The target is a bacterial methylated-DNA-[protein]-cysteine S-methyltransferase DNA binding domain-containing protein.

Target sequence: MREKKSWRDKLADDKGLPKVERITEKMSKRWGKGTVVIPAPREVNELMRKVPRGKLVTINEIRKTLARRHGATIGCPITTGIFAWISAGAAAEDESEGIKRFTPYWRTLKSGGELNPKYPGGVEGQKVRLESEGHTVITKGKRFFVNNYEKDLVNL

Starting nanobody, numbered sequentially: QVQLVESVGGLVQPGDSLRLSCAASGPLELFTLVAWFRQVPGKEREFVSHILRFGFTRYADSVEGRFTISRDSAKRTVYLQMNTLAPEDTAAYYCAAVEFSDGDLEVPESYYSWGQGTLVTVSS

The predicted pose of the binder on its target:
Amino acid sequence: MREKKSWRDKLADDKGLPKVERITEKMSKRWGKGTVVIPAPREVNELMRKVPRGKLVTINEIRKTLARRHGATIGCPITTGIFAWISAGAAAEDESEGIKRFTPYWRTLKSGGELNPKYPGGVEGQKVRLESEGHTVITKGKRFFVNNYEKDLVNL
Amino acid sequence: QVQLVESVGGLVQPGDSLRLSCAASGPLELFTLVAWFRQVPGKEREFVSHILRFGFTRYADSVEGRFTISRDSAKRTVYLQMNTLAPEDTAAYYCAAVEFSDGDLEVPESYYSWGQGTLVTVSS
């Protein structure tokens, strides 16, 4: 019998999400007018799983897809990245237990093609996976980026 | 710009519990992420916990299972329930908030509003 890990529990607990909400007047100065979708964690994981070997998305492509799926103006700028991180954690738990079809989280980048240092294996582990898939990882100071990442973005 | 005020901390014994609160001067937005950090003198501030609306929470490994973060949006207050306190939990505790970030949410630099801090001492 396999025990569940804390990341998997977070990923599975939707807490009544997704929800579409109006952007408040206060926040419209930063986000624009309209609506925002707060996605379920599993929705973010599902989109990350669709990125094939040799292709990429940034968190921006995930947010755009969520907005389109739910008829919202934008995808949530805060929760989408948090749920991508939860998905990466759950994938590492799956991998550590020998599960082969875990979420390929290294294919999901921050804005501008930047590697997220909080993902399992850190930037070095992610670099190895990305380079094995034909990408070039470059550094700018302490930050790591996929060079020319835009050519490999997938439509979700 | 929300102002944050922590409750008074305290001096407690090992094994005791203490509840801290963090009150906001104005409404917390739907998307405001609130965190607790702590700092031992001479060391960097370290992440303790954060909470988003809808009950999504995260904890540092050193406190998980012992500390519980919660939020009361009607009272504009976030709480940190600290159970099974040990001498290594002695620190100044700070609450912090951010409304927009795709950065590293475990580092102090990602937060724009900070409380003044409150001291928690667990006797050795």

All structures and binding outcomes described here were computed, not measured.

## Design 1: F31D

The CDR1 swap F31D reduced predicted binding. The phenylalanine had rested against target W31, V36, I38 and C76, and with aspartate the complex could not be modelled reliably. A charge probably suits this nonpolar patch poorly.

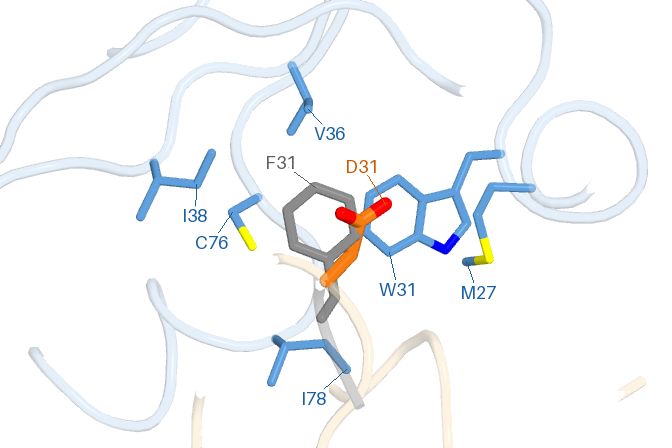
F31D beside target W31, V36, I38 and C76, with the old side chain gray, the new one orange and target residues blue. Throughout, dashed lines are the polar contacts of just the one model drawn; only those that persist from model to model count as bonds in the text.

## Design 2: T57E

With T57E in CDR2, predicted affinity increased greatly, and this became the working design. Threonine and glutamate both only grazed target K10. Elsewhere, binder L30 reached target K19, while binder E99 lost its salt bridge to target R30. These contacts do not explain the gain.

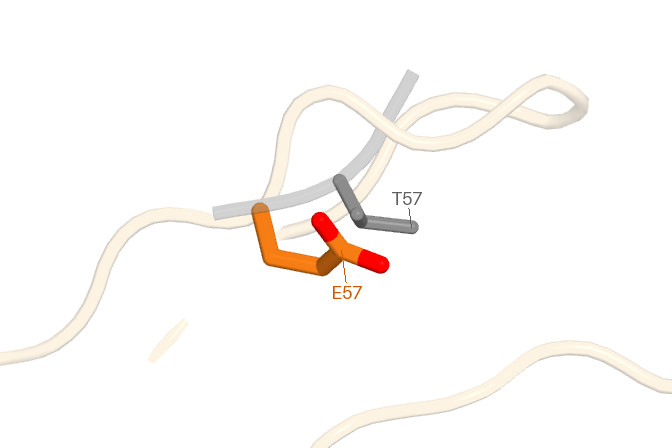
T57E, with no target residue near enough to be drawn.

## Design 3: S101T + E106D

S101T + E106D in CDR3 was predicted to bind much more tightly, and both swaps were kept. Serine had only brushed target P77 and I78, whereas threonine, with its extra methyl, settled against I78. Aspartate preserved the salt bridge to target K118.

The nanobody also repositioned, giving up some CDR1 contacts while binder T32 met target I78, binder L52 met target F83, and binder R53 paired with target E21. Neither swap can be credited alone.

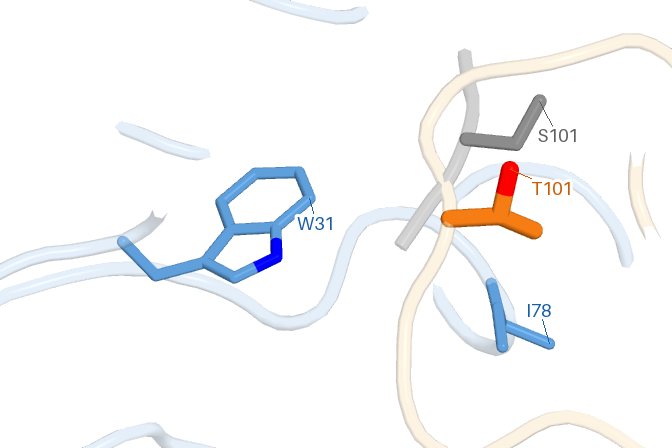
S101T with target W31 and I78.

## Design 4: Y112D

Y112D in CDR3 was predicted to be very damaging. The tyrosine had hydrogen-bonded to target R30. Aspartate, despite its complementary charge, found no lasting partner, perhaps because it is too short. The new contacts of binder T32, L52 and R53 also disappeared.

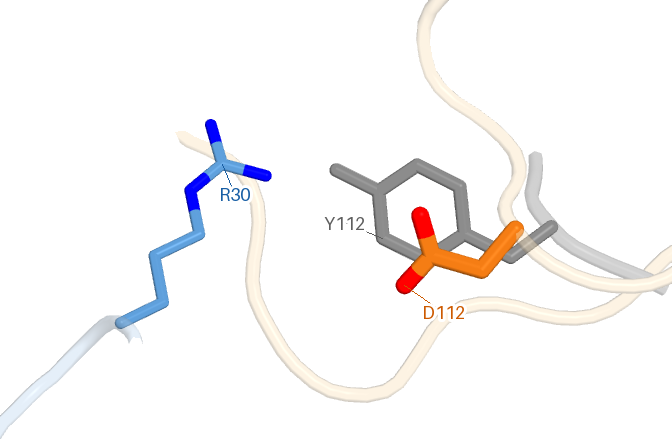
Y112D with target R30.

## Design 5: R58K

Predicted affinity fell sharply with R58K in CDR2. Arginine had lain against target W85 and K118, but lysine reached only W85, and binder T32 and L52 lost their contacts with target I78 and F83. Since the charge was conserved, arginine's length and flat guanidinium group may be what mattered.

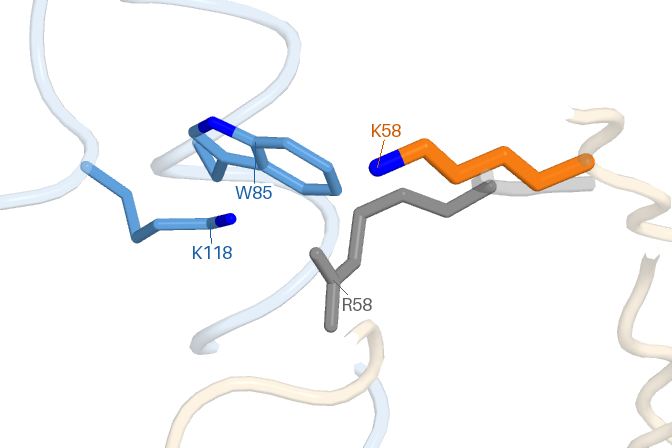
R58K with target W85 and K118.

## Design 6: F56H

The CDR2 swap F56H was expected to give a weaker binder. Phenylalanine had contacted target K15, P41, F83 and I86, whereas histidine kept only K15 and F83. The smaller, more polar ring probably fills this largely hydrophobic site less well.

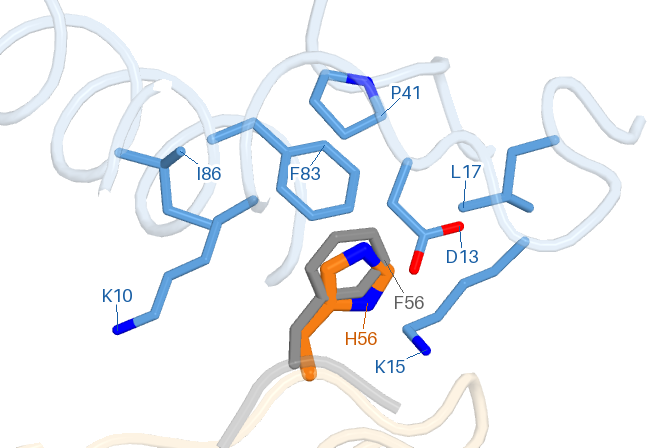
F56H with target K15, P41, F83, I86 and their neighbors.

## Design 7: R53M

R53M in CDR2 greatly reduced predicted binding. Uncharged methionine could not replace the salt bridge to target E21 and made no persistent contact. Binder T32, L52 and F54 also lost contacts, suggesting that the ion pair helps hold the nanobody in position.

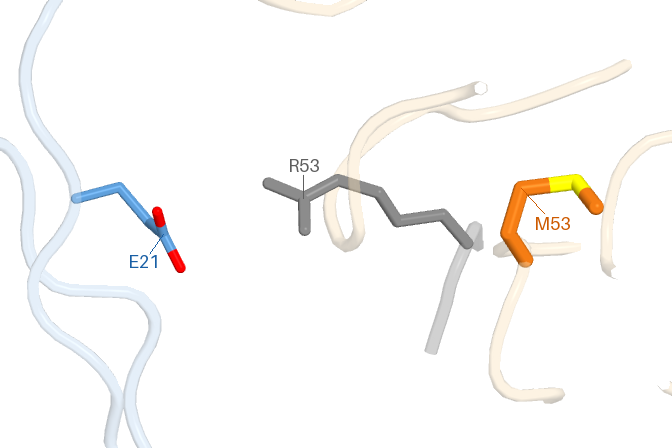
R53M with target E21.

## Design 8: G55Q

After G55Q in CDR2, the nanobody was predicted to bind more weakly. Glutamine leaned against target K15, which glycine had scarcely reached, so the contacts do not account for the decline. The loop may need a backbone shape that glycine adopts more easily.

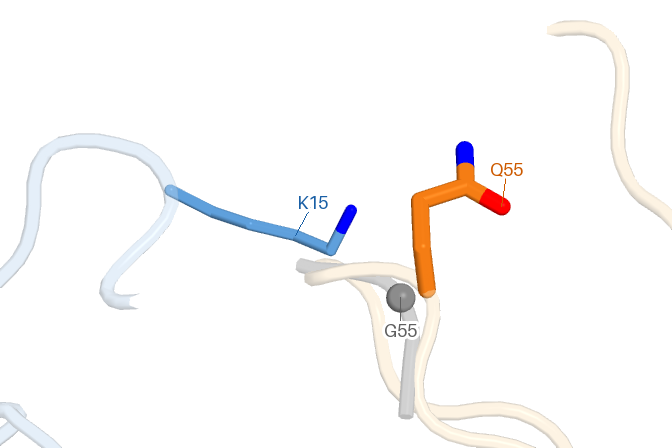
G55Q with target K15.

## Design 9: F100L

Predicted binding improved with F100L in CDR3, which joined the working design. Leucine retained the phenylalanine's contacts with target M27 and W31 but not V36 and C76. Binder Y112 reached M27, and binder E99 traded a salt bridge with target K26 for a hydrogen bond to target T24. The smaller side chain may have let its neighbors fit better.

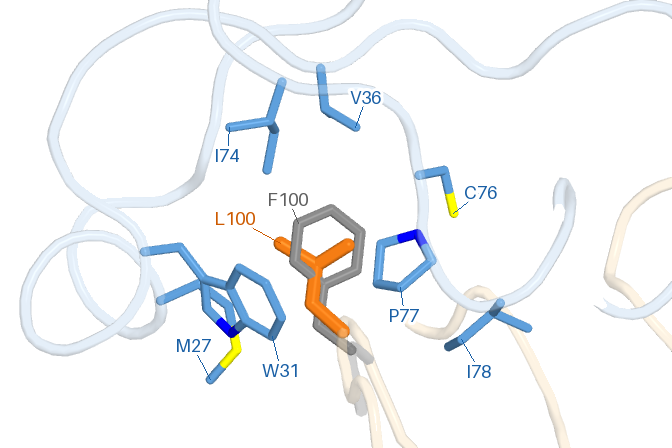
F100L with target M27, W31, V36, C76 and nearby residues.

## Design 10: D102T + L105V

D102T + L105V in CDR3 left predicted binding essentially unchanged and was not carried forward. Threonine gave up the aspartate's salt bridge to target R30, but stayed against target W31 and added P77. The shorter valine lost the leucine's contacts with target I78 and I82. Both losses may have been minor, or one swap may have offset the other.

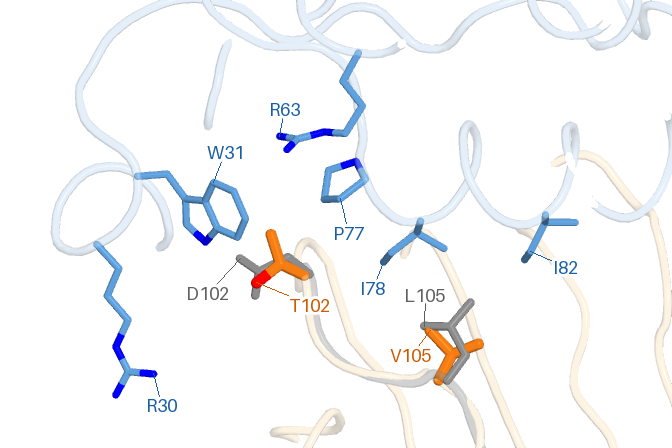
D102T + L105V with target R30, W31, P77, I78 and I82 among the residues drawn.

## Design 11: V98T

V98T in CDR3 caused a large decrease in predicted affinity. Both side chains only skimmed target I78, yet binder T32, L52 and R53 lost their contacts with target I78, F83 and E21. Valine may support the loop's shape in a way that the similarly sized but polar threonine cannot.

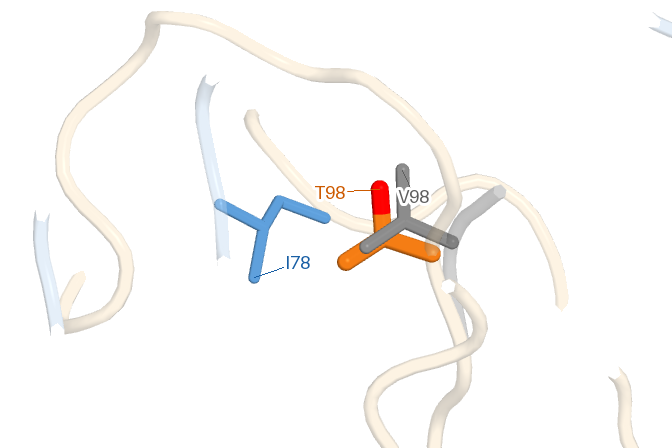
V98T with target I78.

## Design 12: T101A

The CDR3 swap T101A was expected to make a far weaker binder. Threonine had sat against target I78, while alanine came only marginally near W31, P77 and I78. The same contacts of binder T32, L52 and R53 vanished again. This suggests that threonine's branched side chain helps seat the loop.

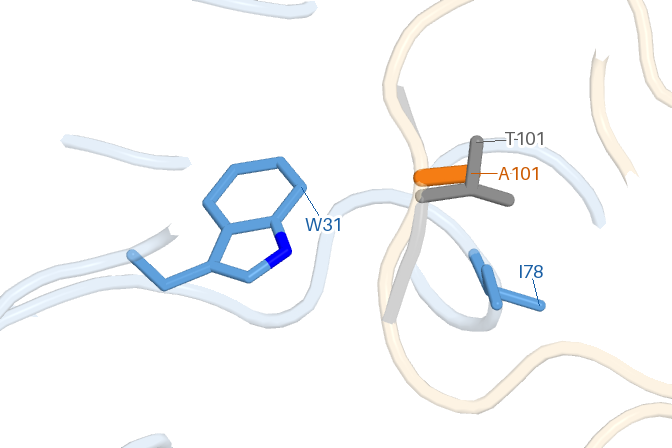
T101A with target W31 and I78.

## Design 13: F54A

F54A in CDR2 was predicted to be tolerated, without an advantage, so the working design kept phenylalanine. The ring had touched target L17, I38 and T79, whereas alanine touched only target K15. Those hydrophobic contacts apparently contributed less than their appearance suggested.

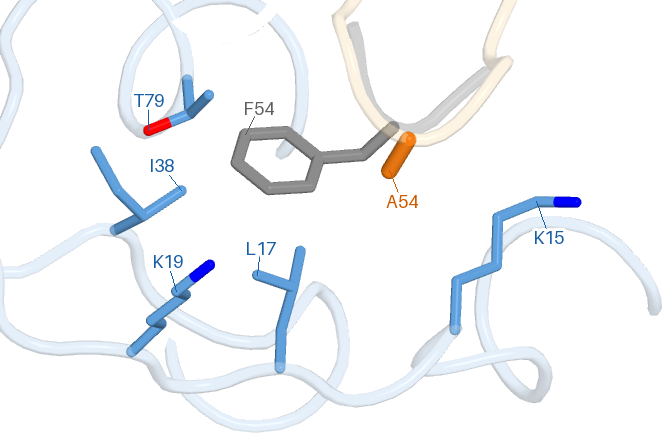
F54A with target K15, L17, K19, I38 and T79.

## Design 14: L33F + F54N

Predicted binding was greatly reduced by L33F + F54N, in CDR1 and CDR2. Binder L33 had contacted target I78, and binder F54 had contacted target L17, I38 and T79, but no dependable placement emerged after the swaps. Because position 54 accepted alanine, crowding by the bulkier F33 is a plausible cause, though neither swap was tested alone.

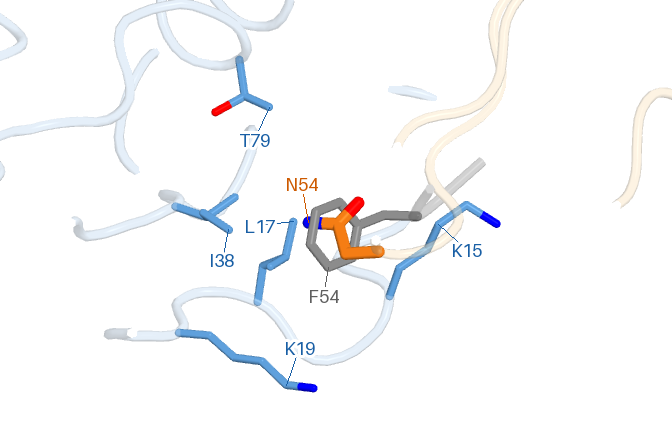
F54N with target K15, L17, K19, I38 and T79.

## Design 15: D102G

D102G in CDR3 was predicted to be highly damaging. Glycine lost both the salt bridge to target R30 and the contact with target W31. Threonine had also lacked that bridge in the tolerated double swap, so losing the W31 contact or loosening the loop is the likelier explanation.

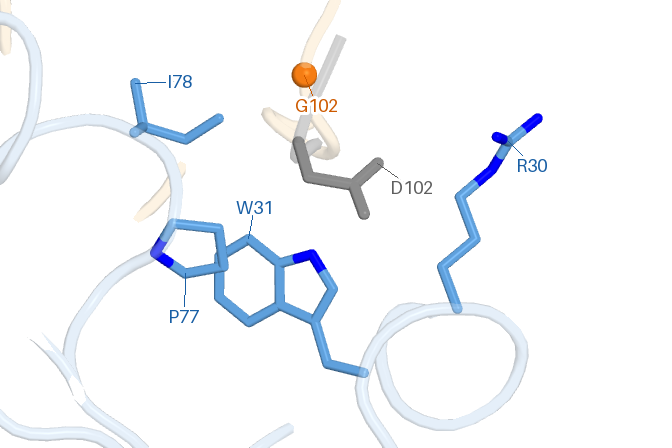
D102G with target R30, W31, P77 and I78.

## Design 16: V98F

With V98F in CDR3, predicted affinity decreased steeply. Phenylalanine made fuller contact with target I78 than valine had, but the nanobody moved. Despite gaining some contacts, it lost those of binder L33, F56 and E99 with target I78, I86 and T24, respectively. Together with V98T, this suggests that position 98 needs to be both compact and nonpolar.

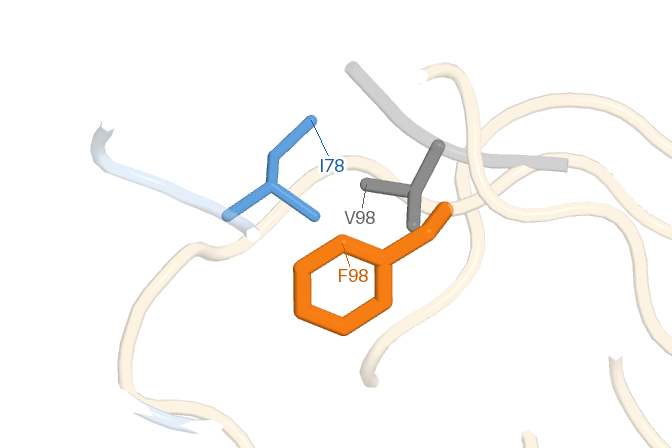
V98F with target I78, with the old binder laid onto the new pose.

## Design 17: F54E

Predicted binding stayed about level with F54E in CDR2, and the swap was not adopted. Glutamate kept the contact with target L17 and exchanged I38 and T79 for K15. As with alanine, the result suggests that this position does not need an aromatic ring.

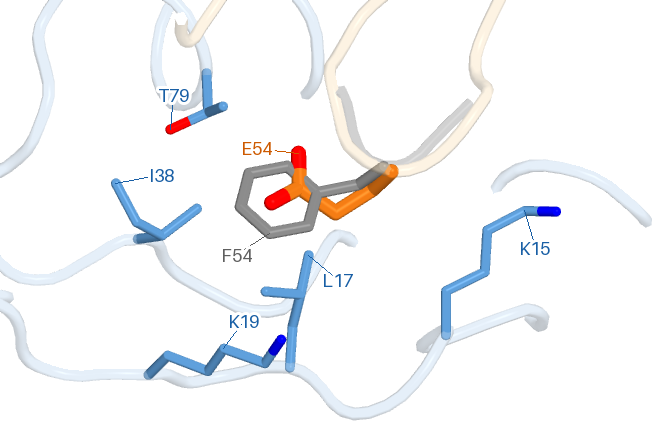
F54E with target K15, L17, K19, I38 and T79.

## What the predictions favor

The best design was design 9, carrying T57E + F100L + S101T + E106D. It had a confidently modelled interface and was predicted to bind much more tightly than the starting nanobody.

Final sequence: QVQLVESVGGLVQPGDSLRLSCAASGPLELFTLVAWFRQVPGKEREFVSHILRFGFERYADSVEGRFTISRDSAKRTVYLQMNTLAPEDTAAYYCAAVELTDGDLDVPESYYSWGQGTLVTVSS

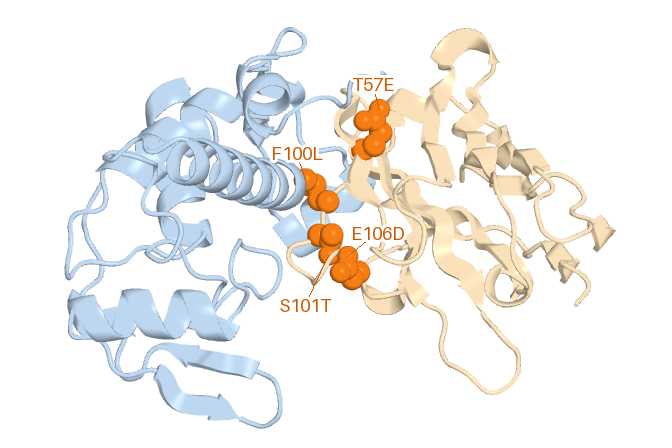
The final complex, with the target pale blue, the binder pale orange and the side chains that differ from the start as orange spheres.

The predictions favor close nonpolar contact with the target's helices. Binder T32, L33, T101 and L105 surround target I78, and binder L52 covers target T79, I82 and F83. Threonine is preferred to alanine at binder position 101, phenylalanine to histidine at 56 beside target F83 and I86, and leucine to phenylalanine at 100 against target M27 and W31.

Around this core, they favor binder R53 paired with target E21, binder R58 against target W85, and binder Y112 hydrogen-bonded to target R30. Binder position 102 seems to need a side chain that reaches target W31, and binder D104 and D106 pair with target K118. Glutamate at 57, glycine at 55 and valine at 98 are favored despite little direct contact, while position 54 accepts alanine or glutamate.

The changes to avoid, by these predictions, are aspartate at binder positions 31 or 112, loss of arginine at 53 or 58, trimming 101 to alanine or 102 to glycine, and added bulk or polarity at 98. A new contact is not enough by itself, as both G55Q and V98F made one while predicted affinity fell.